The target is a GNAT family acetyltransferase from Butyrivibrio.

Target sequence: MSEIEILKTGKLLSLRMITREDTDLVVKWRNNPRVRDNFVYREVFTREIHENWLEKSVFTGDVVQMIIMEKNNLRPVGSVYLRYTNEDKTEAEYGIFIGEDDAIGKGYGNETACLTTEYARDELGIKRLILRAFCYNTAAIKSYTKAGFVKYQDLPGVLCSDGQKSDMILMENNL

Starting minibinder: MVTKEEALEYLAEVYMETEDWEVVKQVKKELYNRQKRALEELGESDEEALKEIEDIDDDEVRRVVKRRRR

This is the structural model for those sequences.
Amino acid sequence: MSEIEILKTGKLLSLRMITREDTDLVVKWRNNPRVRDNFVYREVFTREIHENWLEKSVFTGDVVQMIIMEKNNLRPVGSVYLRYTNEDKTEAEYGIFIGEDDAIGKGYGNETACLTTEYARDELGIKRLILRAFCYNTAAIKSYTKAGFVKYQDLPGVLCSDGQKSDMILMENNL
Amino acid sequence: MVTKEEALEYLAEVYMETEDWEVVKQVKKELYNRQKRALEELGESDEEALKEIEDIDDDEVRRVVKRRRR
């Protein structure tokens, strides 16, 4: 690994900024069916799609994206991002995936939400976070609730690229 | 049958997840084909509804993306 800038450290995890060197990991993670089923776009995720995302959204500053690492060994296990939703950069959409199968069930989703919320509030000046969650992902919804998110709207029948419609909810955390 | 508004929100979300207009074009074509096949399996057709999906242009999708980003 090249030189690492740690942005937040918690009990279990550290967060660092994403780099181009993470591309193979992100492609692997986004193509894991467990991860892919939490996106609207559920088809093969390519290096080109990720490179476009980095160039058009992350490196422009429209998205702040970080890599989730286990604290003690710095092993990357997933990614979290904040996509600004207004010009004043006071509101952002929160997105997360835990990409490694052996990192599930360890409280990493909840700790990431807490660390990222603190970073968003304290370092980025964000006043409101929002997210979309599939209703069937009850573990994620429980994790977001523990981090201070509350549901504010139903999104029934969201169409996904595999042809399925699935119910989602909108959740918010006012900082 | 997916409405035009549902298709627009879907295509905008695909763009926001990928930042890739070629992906959006591909998924629009796939949506059209799935709707057409579903109608054919029921012994039905709805050429007007299918044409509304086919005729969605990039500017319509861009306007939805812009509203969500401001």
């Amino acid at each position: 690994m090249s030189e690492i800038e740690i942005l937040k450290t918690g009990k279990l995890l550290s967060l660092r900024m994403i780099t181009r060197e993470d591309t193979d990991l992100v492609v692997k993670w986004r193509n894991n069916p467990r991860v892919r089923d939490n996106f609207v776009y559920r088809e093969v995720f390519t290096r080109e799609i990720h490179e476009n995302w980095l160039e058009k959204s992350v490196f422009t500053g429209d998205v702040v994206q970080m890599i989730i690492m286990e604290k003690n060994n710095l092993r990357p296990v997933g990614s979290v991002y904040l996509r600004y939703t207004n010009e004043d950069k006071t509101e952002a959409e929160y997105g997360i995936f835990i990409g490694e199968d052996d990192a599930i069930g360890k409280g990493y989703g909840n700790e990431t939400a807490c660390l990222t919320t603190e970073y968003a509030r304290d370092e980025l000046g964000i006043k409101r976070l929002i997210l979309r969650a599939f209703c069937y992902n009850t573990a994620a919804i429980k994790s977001y609730t523990k981090a201070g998110f509350v549901k504010y709207q139903d999104l029934p029948g969201v169409l996904c690229s595999d042809g399925q419609k699935s119910d989602m909810i909108l959740m918010e955390n006012n900082l | 049958m997916v409405t035009k508004e549902e298709a627009l929100e879907y295509l905008a979300e695909v763009y926001m997840e990928t930042e890739d207009w070629e992906v959006v074009k591909q998924v629009k074509k796939e949506l059209y084909n799935r709707q057409k096949r579903a109608l054919e399996e029921l012994g039905e057709s709805d050429e007007e509804a299918l044409k509304e999906i086919e005729d969605i242009d990039d500017d319509e999708v861009r306007r939805v993306v812009k509203r969500r980003r401001r």

All structures and changes in binding described here are computed predictions, and none has been checked by measurement.

The first trial changes Met16 to Glu in helix 1 of the binder. The methionine lies against the target's Arg83, and its backbone hydrogen bonds to the same residue. The model suggests that this mutation leaves affinity lower than before, so the starting design remains the running best. The variant cannot be placed reliably on the target. Although glutamate beside arginine looks attractive, the methionine's nonpolar contact may be worth more here.

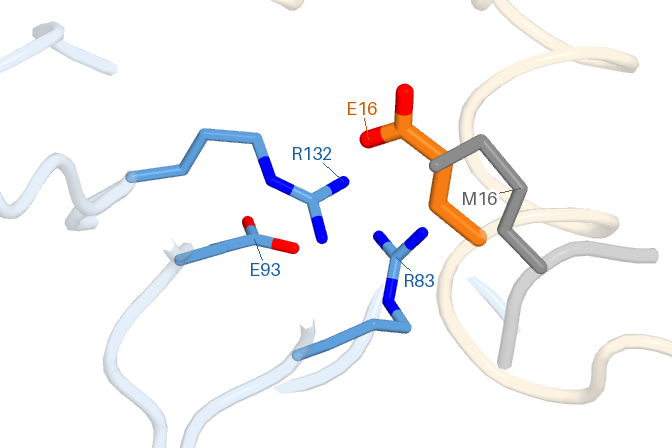
Met16 to Glu, with the old side chain in gray, the new one in orange, and target residues Arg83, Glu93 and Arg132 in blue. In every panel, a dashed line is a polar contact in that particular model; the discussion ignores those that don't recur across predictions.

Trial 2 changes Glu30 to Lys in helix 2, where the binder's carboxylate sits close to the target's Glu43. With this mutation, the complex is predicted to be more stable. Lys30 forms a salt bridge with Glu43, so the gain probably comes from turning a repulsion into an attraction. The lysine is carried forward.

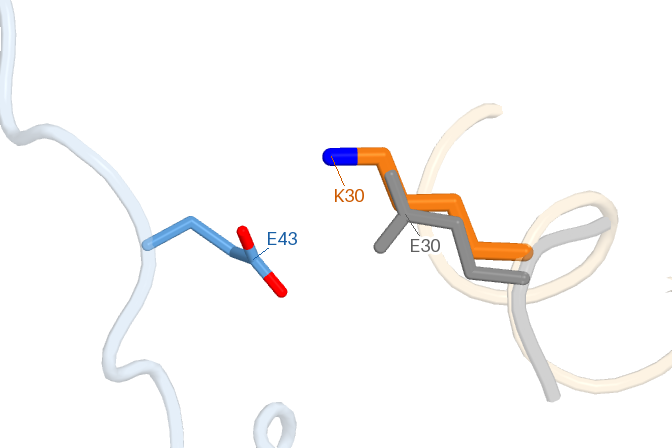
Glu30 to Lys, beside the target's Glu43.

Trial 3 takes Asp20 to Pro in the loop between the binder's first two helices. The aspartate only grazes the target's Ile49 and Asn52. The prediction flags a large loss of affinity, and Asp20 stays. No dependable bound arrangement emerges, and such light contacts hardly explain the loss. Proline restricts the backbone and lacks an amide hydrogen, so it may distort the turn.

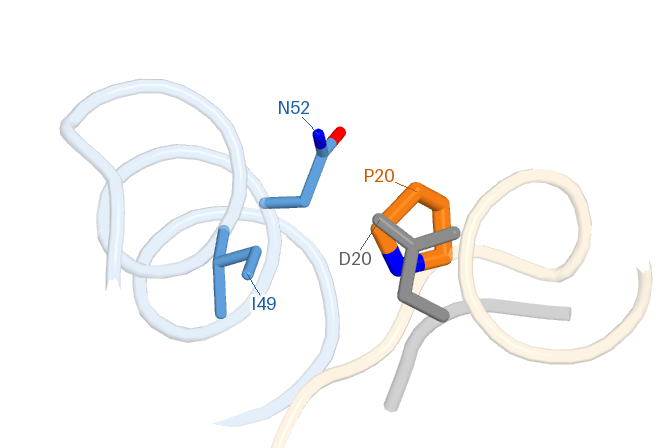
Asp20 to Pro, with the target's Ile49 and Asn52.

In trial 4 the mutation is Val2 to Leu, near the binder's N terminus, where the valine rests on the target's Leu159. Here is what it does in the model: it lowers affinity sharply, so Val2 is retained. The binder's position becomes uncertain. Both residues are hydrophobic, which suggests that the compact shape of valine matters, though the contacts do not show why.

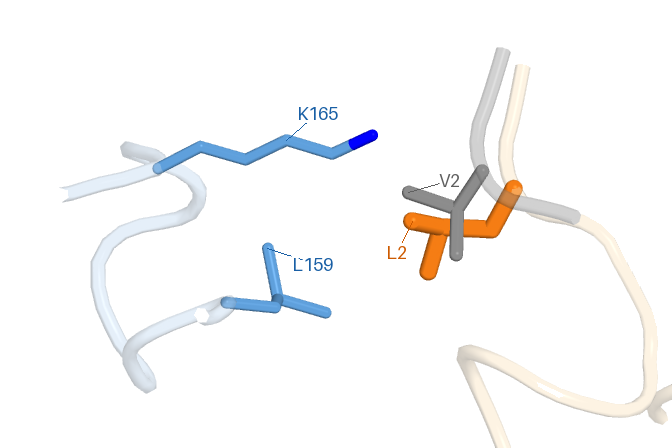
Val2 to Leu, with the target's Leu159 and Lys165.

Trial 5 changes Arg34 to Thr in helix 2. The arginine reaches a target loop, hydrogen bonding to the backbone of Ser161 and lying against Gly163. Per the model, the mutation probably impairs recognition of the target, and it is dropped. There is no trustworthy complex to inspect, but threonine is presumably too short to make the arginine's hydrogen bond.

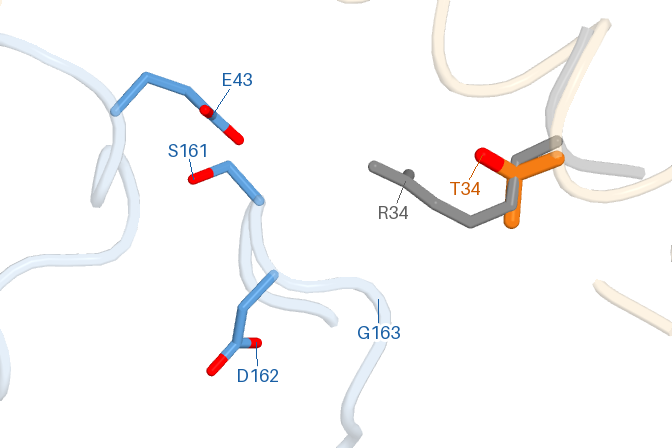
Arg34 to Thr, with the target's Glu43, Ser161, Asp162 and Gly163.

Trial 6 changes Tyr10 to Leu in helix 1, where the ring contacts the target's Val40, Leu159, Cys160 and Ser161. The model suggests that affinity ends up much higher than before, and this becomes the running best. Leu10 gives up Val40 but keeps the other contacts. Elsewhere, binder Val14 now meets target Tyr41 and binder Val27 meets target Ser161, while the binder's Glu19 and Leu31 lose their packing against the target's Ser57 and Leu159, respectively. The smaller side chain may let both helices settle more snugly against the target's loops.

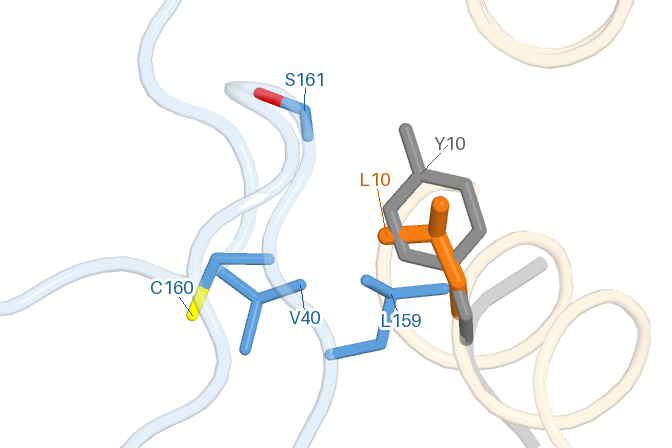
Tyr10 to Leu, with the target's Val40, Leu159, Cys160 and Ser161.

Trial 7 takes Val23 to Arg in helix 2, where the valine sits against the target's Tyr41 and Ile49. If the binder acquires this mutation, the complex is expected to be about as stable as before, so Val23 stays. Arg23 keeps only Ile49. The binder's Glu17 also shifts, trading its hydrogen bonds to the target backbone for a salt bridge with the target's Arg30, and the gains and losses may simply cancel.

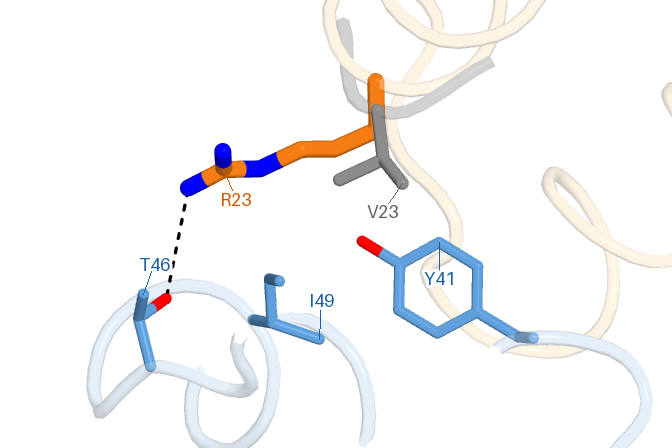
Val23 to Arg, with the target's Tyr41, Thr46 and Ile49.

Trial 8 changes Arg70 to Val at the binder's C terminus, which just brushes the target's Thr85. The prediction flags this as making little difference to affinity, and the running best is unchanged. Valine touches Thr85 just as lightly, as suits a peripheral position. A salt bridge appears between binder Glu19 and target Arg83, without evident benefit.

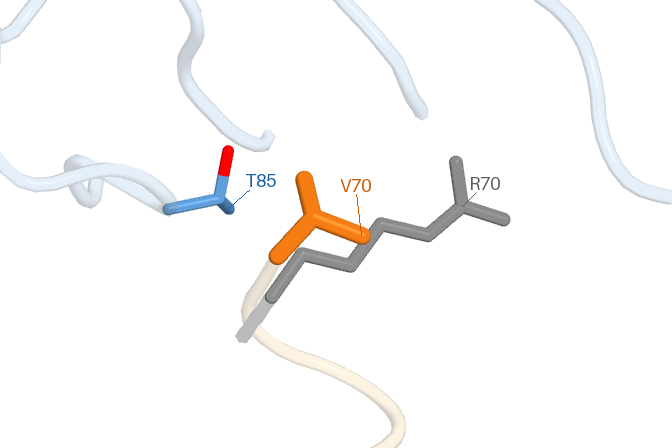
Arg70 to Val, beside the target's Thr85.

In trial 9 the mutation is Thr18 to His, at the end of helix 1, where threonine nestles against the target's Tyr41 and Ile49. Its computed effect is to lower affinity, so Thr18 is kept. Histidine touches the same residues, and the binder's Arg70 even gains a backbone hydrogen bond with target Thr85. The contacts do not explain the loss, although the larger ring may fit less comfortably.

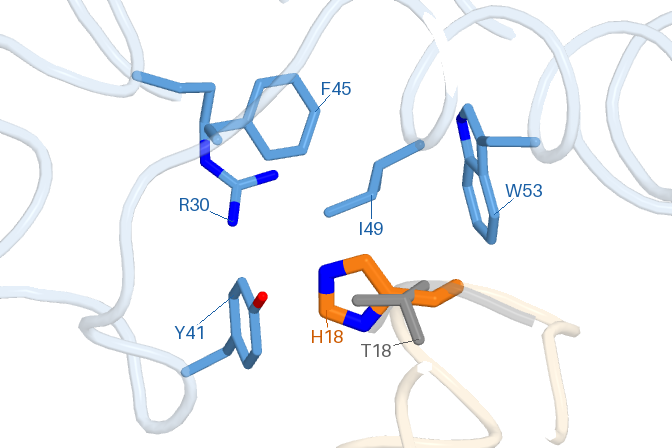
Thr18 to His, with the target's Arg30, Tyr41, Phe45, Ile49 and Trp53.

Trial 10 changes Arg34 to Tyr, again replacing the side chain that bonds to the target's Ser161 backbone and touches Gly163. According to the model, recognition probably suffers badly, and the arginine stays. Tyrosine lies against the target's Asp162 and Gly163 but makes no hydrogen bond to Ser161. Since neither a small polar residue nor a large aromatic one substitutes, this position seems to need arginine's long, flexible hydrogen bond donor.

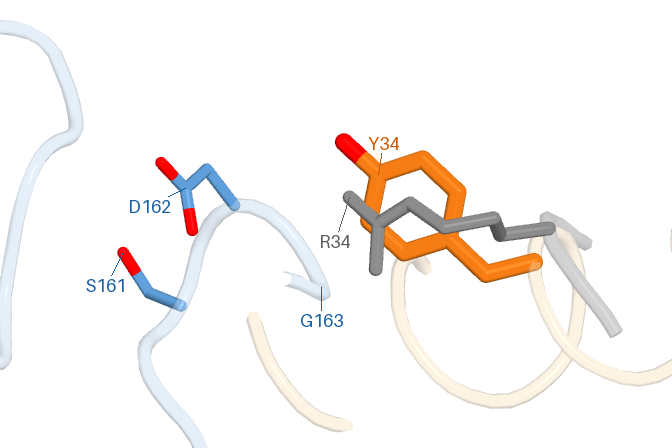
Arg34 to Tyr, with the target's Ser161, Asp162 and Gly163.

Trial 11 takes Val27 to Gln in helix 2, where the valine touches both Tyr41 and Ser161 of the target. The model suggests that this leaves affinity about where it was, and the mutation is not carried forward. Glutamine loses Tyr41 but stays against Ser161 and hydrogen bonds to its backbone. The polar bond plausibly pays for the lost hydrophobic contact.

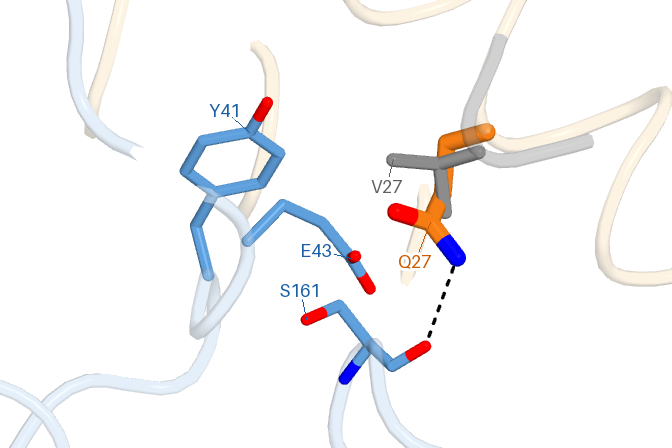
Val27 to Gln, with the target's Tyr41, Glu43 and Ser161.

Trial 12 changes Glu17 to Arg in helix 1. The glutamate lies along the target's Phe39 and Val40 and hydrogen bonds to the backbone of Val40 and Tyr41. With arginine here, the complex is predicted to be less stable, so Glu17 remains. Arg17 loses those contacts and instead touches the target's Trp53, close to the like charge of the target's Arg30. The loop probably needs an acceptor for its backbone amides, which an arginine side chain cannot supply.

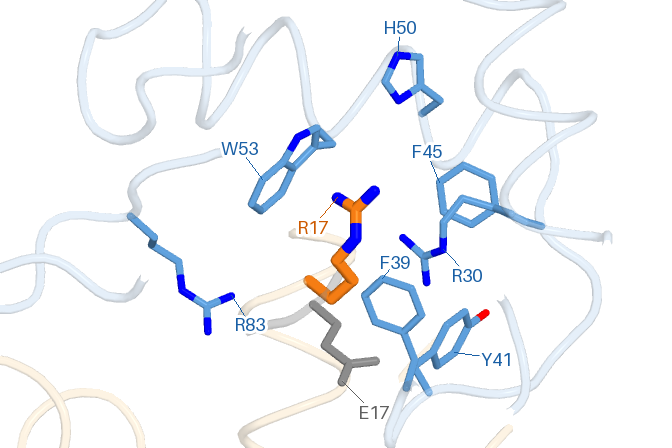
Glu17 to Arg, with target residues including Arg30, Phe39, Tyr41 and Trp53.

Trial 13 changes Val65 to Leu in helix 4, at a position with no persistent target contact. The prediction flags no appreciable change in affinity, and Val65 stays. Leucine does not engage the target either, which probably explains the indifference. The backbone hydrogen bond from binder Met16 to target Arg83 disappears at no apparent cost.

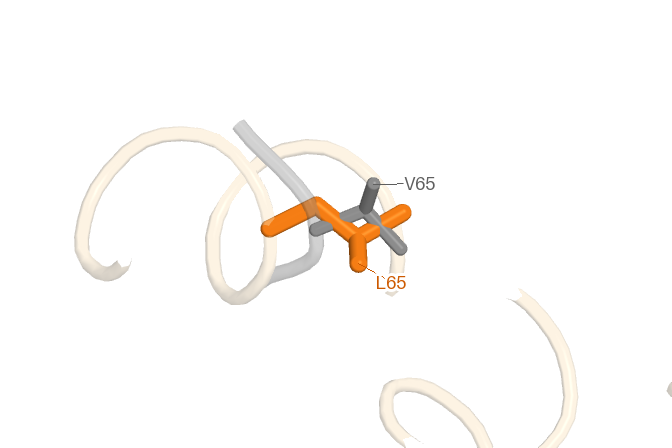
Val65 to Leu, with no target residue near enough to be drawn.

In trial 14 the mutation is Glu13 to Tyr in helix 1. The glutamate touches the target's Val40 and forms a salt bridge with its Arg132. Here is the modelled effect: affinity rises, and this becomes the running best. Tyr13 lies against Val40, Arg132 and Val158, while the binder's Glu17 takes over the salt bridge. The binder's Arg68 also no longer sits near the like charge of Arg132. The ring probably helps by covering more surface while Arg132 keeps an acidic partner, outweighing the lost contact between binder Arg34 and target Gly163 and the loss of Met16's backbone bond.

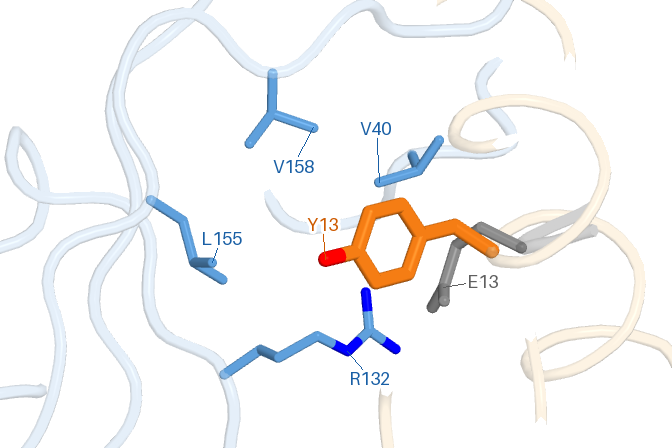
Glu13 to Tyr, with the target's Val40, Arg132, Leu155 and Val158.

Trial 15 changes Lys30 to Glu, restoring the starting residue where the binder's lysine touches and pairs with the target's Glu43. Per the model, this probably weakens recognition, so the lysine is kept. Glu30 makes no lasting target contact. This agrees with trial 2 and supports charge complementarity as the explanation.

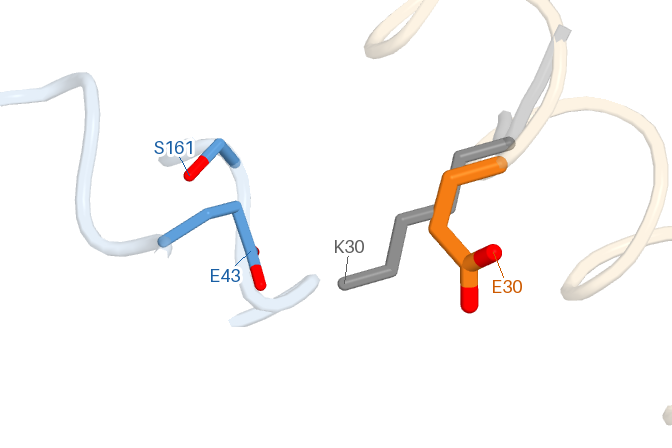
Lys30 to Glu, with the target's Glu43 and Ser161.

The best design overall comes from trial 14 and carries Tyr10 to Leu, Glu13 to Tyr and Glu30 to Lys. It is predicted to bind far better than the start, with a confidently modelled interface.

Final sequence: MVTKEEALELLAYVYMETEDWEVVKQVKKKLYNRQKRALEELGESDEEALKEIEDIDDDEVRRVVKRRRR

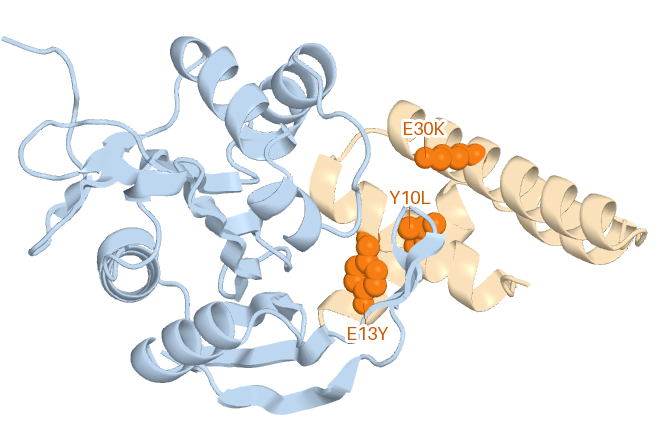
The whole final complex, with the target in pale blue, the binder in pale orange, and side chains that differ from the start as orange spheres.

The predictions favor a binder whose first two helices engage the target loops around Val40 and Ser161. On helix 1, they favor leucine over tyrosine at position 10, against target residues Leu159 to Ser161, and an aromatic ring at 13, against the target's Val40, Arg132 and Val158. Position 17 suits a carboxylate that can bond to the target's Val40 and Tyr41 backbone and pair with Arg132. On helix 2, they favor a positive charge at 30, facing target Glu43, and arginine at 34, reaching the target's Ser161 backbone.

The binder's compact Val2 and Thr18 and its nonpolar Met16 are best kept, whereas positions 23, 27, 65 and 70 tolerate the substitutions tried without gaining from them. The predictions argue against acids at 16 or 30, arginine at 17, proline at 20, added bulk at 2 or 18, and giving up the arginine at 34.